# Reshaping an antibody against a DjlA domain-containing protein

The target is the co-chaperone DjlA N-terminal domain-containing protein from Gammaproteobacteria: MRLEMLDKHLAEKIKVVSEEKRRSAVRVACELAVQICPVDLHVVDESLRQLLSGYKLSIEQVSKLERLAAQLDEEYFNLHDSQNEERELNPQALHLFSQARAVSALAFAGRDDSIESATEAIYEAASAIDDGQVLNAVFSVLSEI

The starting antibody Fv, numbered sequentially along its heavy (HC) and light (LC) chains, is: VH: QVQLVQSGAEVKKPGSSVKVSCKASGYTFNIQFIHWVRQAPGQGLEWMGWINIKSGSTQYNEKFKGRVTITADKSTSTAYMELSSLRSEDTAVYYCARDDYFGFYWGQGTTVTVSS VL: DIQMTQSPSSLSASVGDRVTITCKASQNIGKYVAWYQQKPGKAPKSLISSAGRLASGVPSRFSGSGSGTDFTLTISSLQPEDFATYFCQQLYSAETTFGQGTKVEIK

Structure prediction before any mutation:
Amino acid sequence: MRLEMLDKHLAEKIKVVSEEKRRSAVRVACELAVQICPVDLHVVDESLRQLLSGYKLSIEQVSKLERLAAQLDEEYFNLHDSQNEERELNPQALHLFSQARAVSALAFAGRDDSIESATEAIYEAASAIDDGQVLNAVFSVLSEI
Amino acid sequence: QVQLVQSGAEVKKPGSSVKVSCKASGYTFNIQFIHWVRQAPGQGLEWMGWINIKSGSTQYNEKFKGRVTITADKSTSTAYMELSSLRSEDTAVYYCARDDYFGFYWGQGTTVTVSS
Amino acid sequence: DIQMTQSPSSLSASVGDRVTITCKASQNIGKYVAWYQQKPGKAPKSLISSAGRLASGVPSRFSGSGSGTDFTLTISSLQPEDFATYFCQQLYSAETTFGQGTKVEIK
Repeated sequence: MRLEMLDKHLAEKIKVVSEEKRRSAVRVACELAVQICPVDLHVVDESLRQLLSGYKLSIEQVSKLERLAAQLDEEYFNLHDSQNEERELNPQALHLFSQARAVSALAFAGRDDSIESATEAIYEAASAIDDGQVLNAVFSVLSEI
Repeated sequence: QVQLVQSGAEVKKPGSSVKVSCKASGYTFNIQFIHWVRQAPGQGLEWMGWINIKSGSTQYNEKFKGRVTITADKSTSTAYMELSSLRSEDTAVYYCARDDYFGFYWGQGTTVTVSS
Repeated sequence: DIQMTQSPSSLSASVGDRVTITCKASQNIGKYVAWYQQKPGKAPKSLISSAGRLASGVPSRFSGSGSGTDFTLTISSLQPEDFATYFCQQLYSAETTFGQGTKVEIK
């Protein structure tokens, strides 16, 4: 479970909390990632709205999110390769990487209710933002009640 | 890309310890995981552990539990791997690798020879 | 611990041959597979990430495929510089593991 690499205590806690608490943690993670790393596309806005309202995503919606994340990753690689530099990442490339992680978080969150999908969604959302906001928000949700 | 430069080759006696360094240059060190992987002569790749350089958290391969210590110094962008109670079967090339989410970017390797 | 079983362990091939290397995971790992090329005395070099994404600067004759438990690296037309050892790696768990390697030799 990749989430252990970010926070072992959080990863342990997500496994033992109620399914409803786990869903709430995933939703807050996805919301925060998309708010900070927005992608101006209908499928992203609609998917987030459905998740926050407790609706399931269709298999088609999840597939669209996965393809969009892959496209954003491809744009990241194309921009990085066009620089052909070994020194540092372009700020636009970092932005594309972060957007891809936010979209990927939505895809995992919409895939199913498994612990694996939840931990992957939180990992992706936390990877979109390099300041601990996602992990702190998730921890707060998991600690309530 | 970040370039990882490792310390030089070492010859050690059984029962001693070795500490290998891995200095990152270029991009920022503070958002990356550093892994240590070894390769005995003619053998495959064996993962030893990782450090999260932001939090200082580590995880080790159970095979090396109690003998391996991975640390990092964020101020110098350097990670370290120390292997204690060396045996002849610890003779290997030791690699550090940066995990950039998509895969590993490897240092040049450090040859450690354990012989009496 | 997720085992990656790589086959064959070695193969002999001629320049221009199509080469296929397989890797089987002990459980479903989605697409969290990377492939590396290693030449004698050198560190591994990234070829493929996410089961099928070609790394920067890797020739298009290399391709990867698979999802779940079964993964394949293909070299469509082997070149002299492709004689090397190839490794798969799972990145699904926090404890990454590698296949045992496939040595591709001239003949």

All structures and binding outcomes here are computational predictions, plausible guesses rather than measured results.

## The central aromatics and nearby light-chain loops

The first mutant has phenylalanine in place of LC Ala94, which rests against target Met5. After this substitution, the antibody is predicted to bind more loosely. The ring still meets Met5 but gains no partner, suggesting that bulk is unwelcome here.

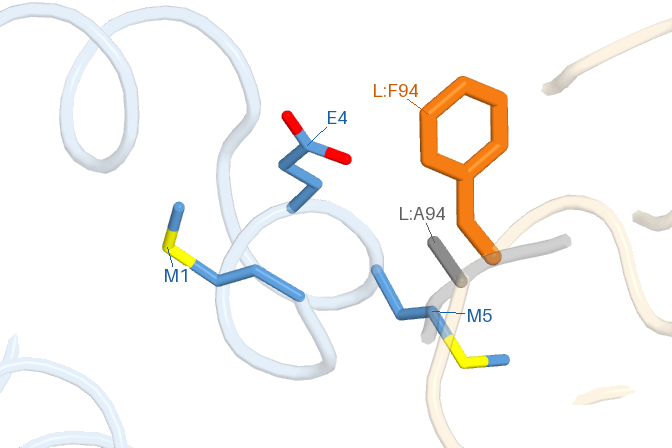
Phenylalanine (orange) in place of LC Ala94 (gray), with target Met1, Glu4 and Met5 (blue). Here and below, any dashes link polar atoms that lie close in one sampled model; the text follows the consensus of the predictions, so the two can differ.

Next come valine in place of HC Tyr101 and tryptophan in place of LC Tyr32. HC Tyr101 nestles among target Phe97, Arg101, Tyr123 and Glu124, hydrogen-bonding to the charged pair; LC Tyr32 hydrogen-bonds to target Arg2 and Glu120. Swapped into the starting design, these substitutions greatly impair predicted binding. No reliable complex emerges, so lost hydrogen bonds are only a possible cause.

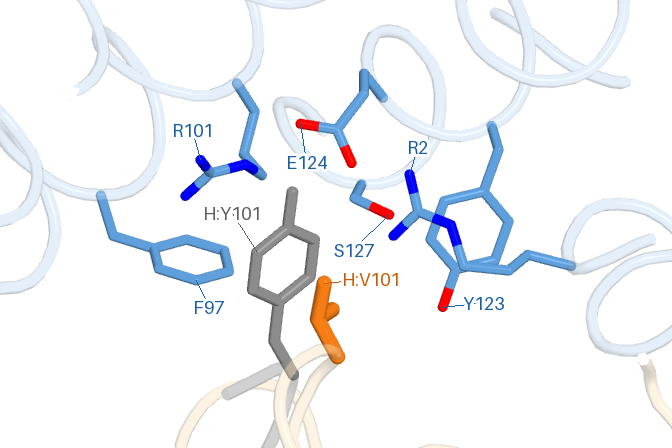
Valine in place of HC Tyr101, with target Phe97, Arg101, Tyr123 and Glu124.

Histidine in place of HC Tyr101 accompanies leucine in place of HC Phe102, which lies against target Asp73, Tyr76, Phe77 and Phe97. Once both are introduced, the modelled interaction weakens sharply. The antibody's placement is again uncertain; perhaps the smaller side chains underfill these aromatic sites.

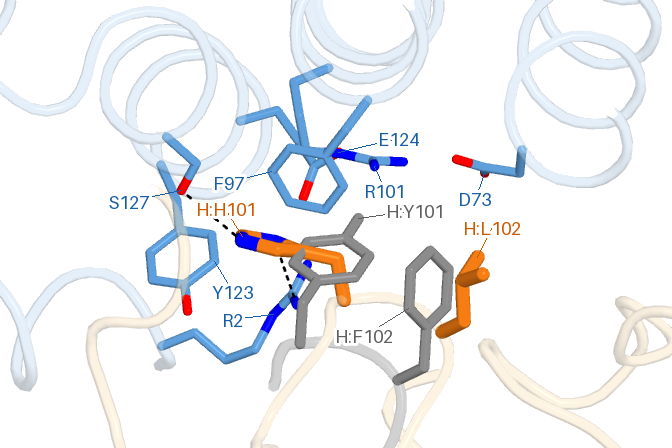
Histidine and leucine in place of HC Tyr101 and Phe102, with target Asp73, Phe97 and Tyr123.

Another mutant has histidine in place of LC Arg53, which leans on target Phe77. It is predicted to outperform the start and becomes the best design so far. Histidine keeps that contact and hydrogen-bonds to target Glu74, while HC Trp50 gains contact with target Lys8. A compact polar ring probably suits this part-aromatic, part-acidic patch.

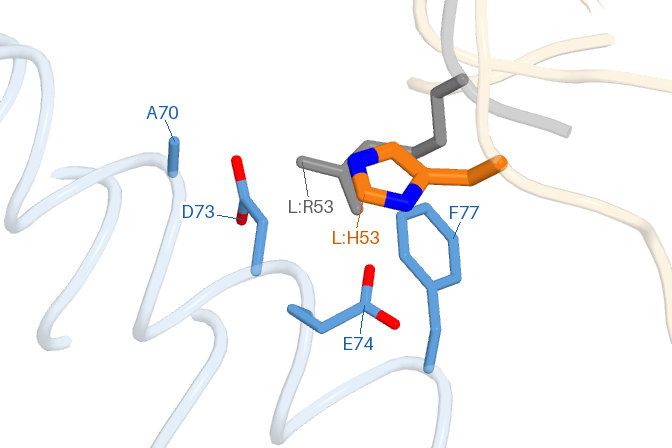
Histidine in place of LC Arg53, with target Glu74 and Phe77.

## The heavy-chain loops and their surroundings

Aspartate in place of HC Tyr27, which contacts target Arg87 and Glu88, comes with valine in place of HC Asn52, which hydrogen-bonds to target Met5's backbone. With these, predicted association deteriorates greatly. Aspartate retains only Glu88, and HC Trp50 loses target Lys8. Valine's side chain cannot hydrogen-bond, which may contribute.

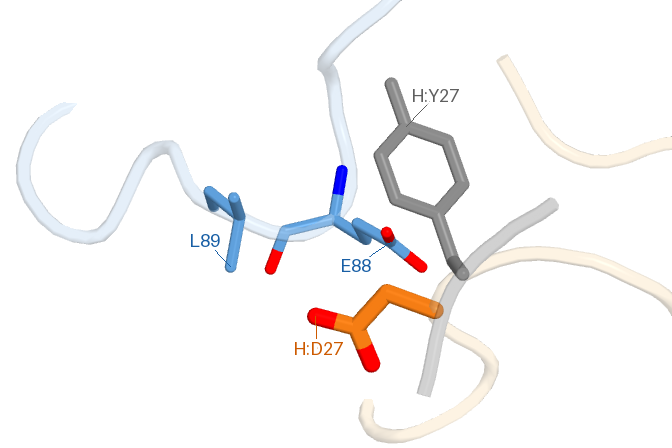
Aspartate in place of HC Tyr27, with target Glu88 and Leu89, the earlier antibody superimposed.

The next mutant has valine in place of HC Gln32, which grazes target Leu6 and Asp130, and glutamate in place of HC Tyr101 in its aromatic site. Its complex is expected to form far less readily. Valine makes no lasting contact. Glutamate forms salt bridges with target Arg2 and Arg101 but approaches target Glu124, so repulsion and the missing ring may outweigh them.

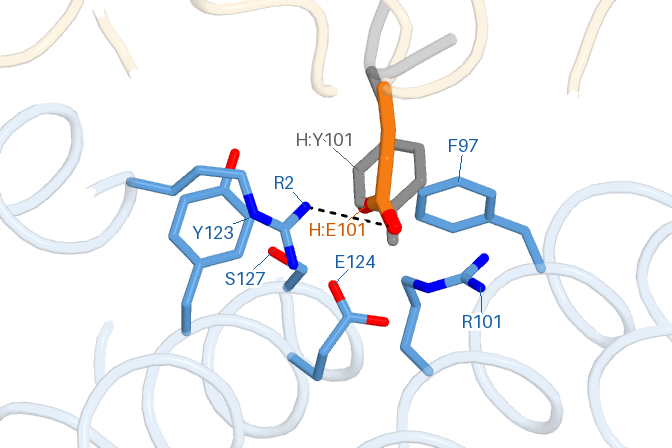
Glutamate in place of HC Tyr101, with target Arg2, Arg101 and Glu124.

Arginine in place of HC Ile31, which lacks a stable contact, joins serine in place of LC Ala94, beside target Met5. After these substitutions, the antibody is predicted to bind tighter, and both are kept. Arginine hydrogen-bonds to target Tyr123, and serine to target Glu4 while retaining Met5. HC Phe29 also meets target Phe97. Either substitution could explain the gain.

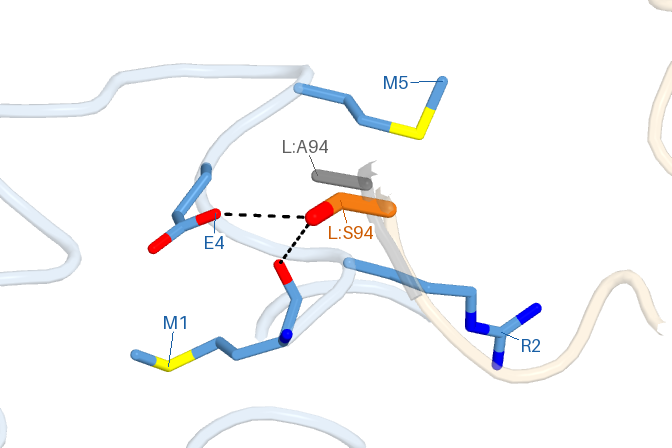
Serine in place of LC Ala94, with target Glu4 and Met5.

Arginine now goes in place of both HC Asn30, which contacts target Ser98 and Asp130, and LC His53, partner of target Glu74 and Phe77. In the best design so far, the pair leaves predicted binding about the same and is not kept. HC Arg30 adds contact with target Leu94 and hydrogen bonds to the backbone of target Ser127 and Ala128, possibly offsetting the lost Glu74 bond.

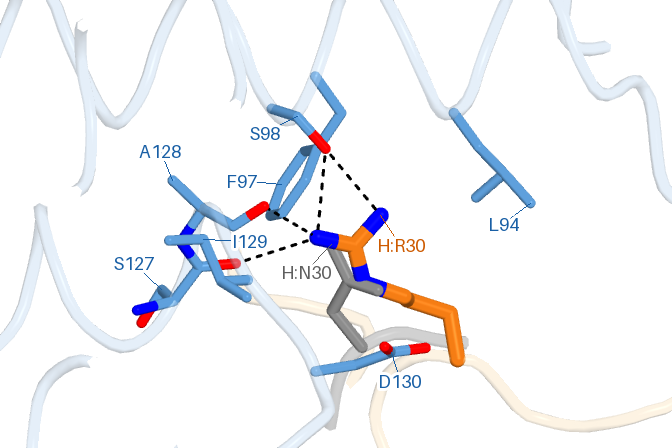
Arginine in place of HC Asn30, with target Leu94, Ser98, Ser127 and Ala128.

Isoleucine in place of HC Phe33, which covers target Met5 and Leu6, accompanies glycine in place of HC Tyr101, partner of target Arg101 and Glu124. Once they are introduced, the computed interaction weakens. Isoleucine keeps only Met5, glycine offers just a backbone hydrogen bond to target Arg2, and neighbouring contacts shift. Lost aromatic packing is a likely cause.

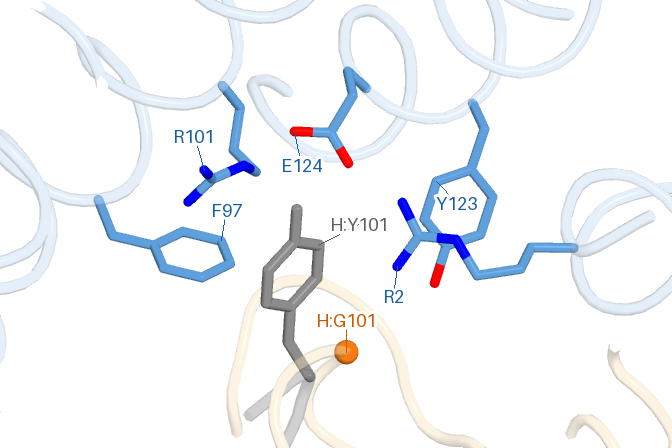
Glycine in place of HC Tyr101, with target Arg2, Phe97 and Tyr123.

## Along the target's helices

The following mutant has tyrosine in place of LC Ser49, a framework residue that brushes target Phe77. Its predicted performance is on par with the best design so far, so serine stays. The ring settles against Phe77, but this contact apparently adds little.

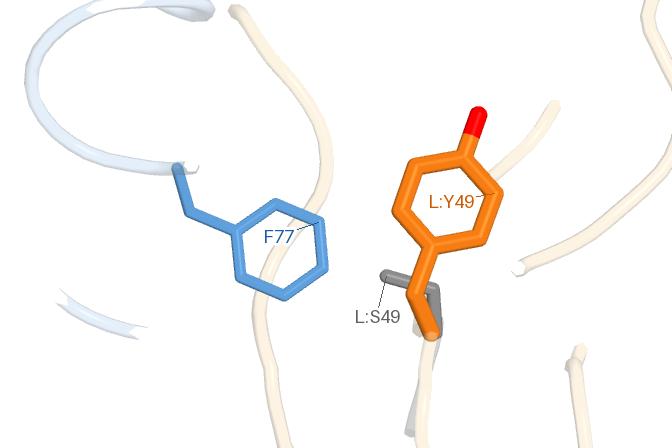
Tyrosine in place of LC Ser49, with target Phe77.

Asparagine in place of HC Arg31 and arginine in place of LC His53 alter residues that hydrogen-bond to target Tyr123 and Glu74, respectively. With both, modelled association deteriorates. The two bonds disappear and asparagine only skims the target, so this time nothing seems to compensate for losing histidine.

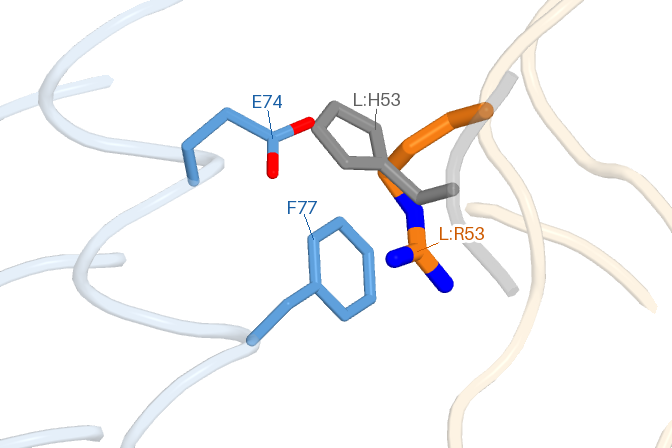
Arginine in place of LC His53, with target Glu74 and Phe77.

Next, arginine goes in place of both HC Gly103, which has no consistent contact, and LC Tyr32, which hydrogen-bonds to target Arg2. The complex is expected to form more readily, and both carry forward. HC Arg103 forms a salt bridge with target Asp81, while LC Arg32 pairs with target Glu120 and Glu124 and rests on Tyr123. HC Asp99 also pairs with target Arg2. Together, these attractions probably outweigh placing LC Arg32 near that positive residue.

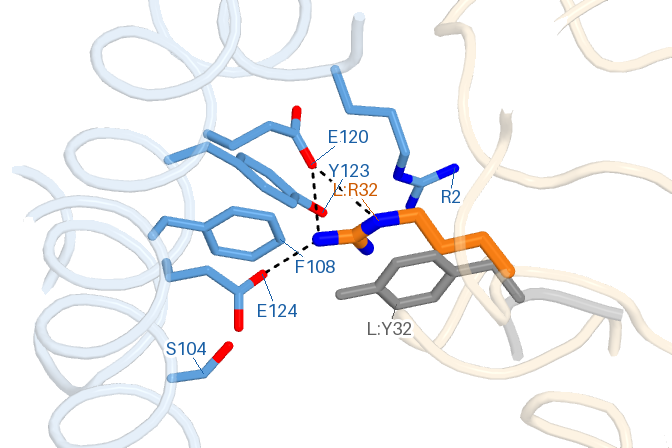
Arginine in place of LC Tyr32, with target Arg2, Glu120, Tyr123 and Glu124.

## The target's N-terminus, aromatic patch and outer loop

Phenylalanine in place of HC Gln59, which grazes target Glu4 and Lys8, joins arginine in place of LC Ser94, which contacts target Glu4 and Met5. Afterwards, the antibody is expected to bind far more loosely. Phenylalanine finds no steady partner, and arginine pairs with Glu4 but approaches positive Lys8. HC Trp50 and Thr58 lose Lys8, and HC Asp99 loses its salt bridge, suggesting crowding or repulsion.

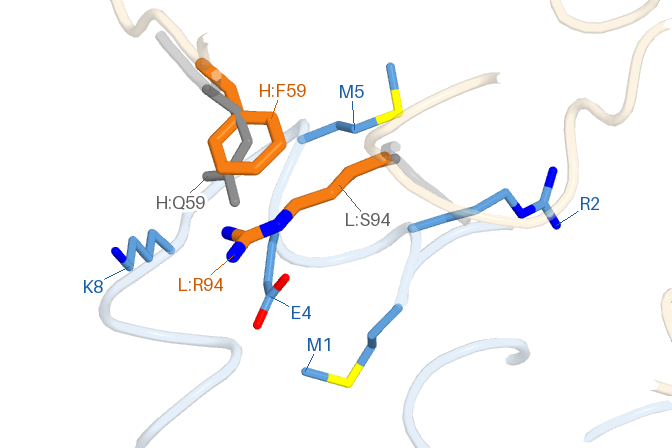
Arginine in place of LC Ser94 and phenylalanine in place of HC Gln59, with target Glu4, Met5 and Lys8.

Arginine in place of HC Trp50, which touches target Met5 and Lys8, comes with glutamate in place of HC Phe102, beside target Asp73 and the aromatic patch. Swapped into the best design so far, they severely impair predicted binding. No dependable structure shows why, though each plausibly trades ring packing for charge repulsion.

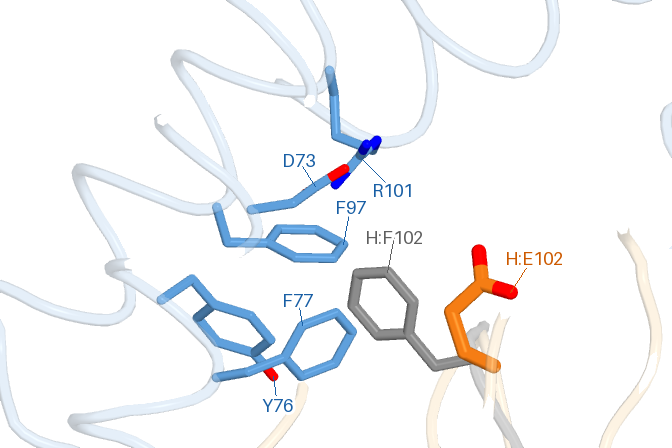
Glutamate in place of HC Phe102, with target Asp73, Tyr76, Phe77 and Phe97.

Another mutant has arginine in place of HC Tyr27, now only brushing target Arg87 and Glu88. Once it is introduced, the modelled interaction persists essentially unaltered, and tyrosine stays. Arginine makes no lasting contact, suggesting that this edge position contributes little.

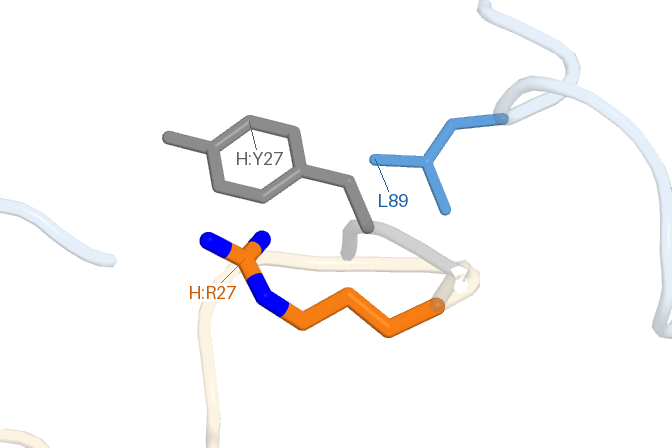
Arginine in place of HC Tyr27, with target Leu89, the earlier antibody superimposed.

## What this target wants

The best design overall, predicted to bind far better than the start, carries HC Arg31 and Arg103 with LC Arg32, His53 and Ser94: VH: QVQLVQSGAEVKKPGSSVKVSCKASGYTFNRQFIHWVRQAPGQGLEWMGWINIKSGSTQYNEKFKGRVTITADKSTSTAYMELSSLRSEDTAVYYCARDDYFRFYWGQGTTVTVSS VL: DIQMTQSPSSLSASVGDRVTITCKASQNIGKRVAWYQQKPGKAPKSLISSAGHLASGVPSRFSGSGSGTDFTLTISSLQPEDFATYFCQQLYSSETTFGQGTKVEIK

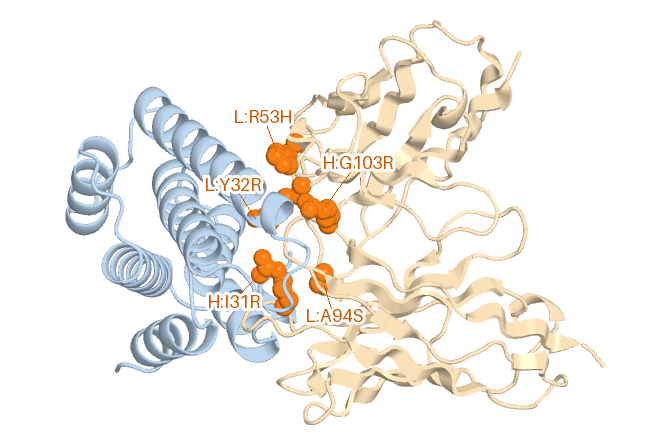
The final complex, with the target pale blue, the antibody pale orange and substituted side chains as orange spheres.

The predictions favor an aromatic core: HC Tyr101 and Phe102 around target Phe97, and HC Phe33 and Trp50 on target Met5, whose backbone bonds to HC Asn52. Every mutant altering these fares worse, although none changes one alone.

Around that core, they favor polar partners for the target's acids: arginine at HC 103 for Asp81, arginine at LC 32 for Glu120 and Glu124, histidine at LC 53 for Glu74, and a small serine at LC 94 for Glu4. Only histidine's benefit is seen in isolation. They disfavor bulk at LC 94, and new salt bridges that come at the cost of the core's ring packing and hydrogen bonds.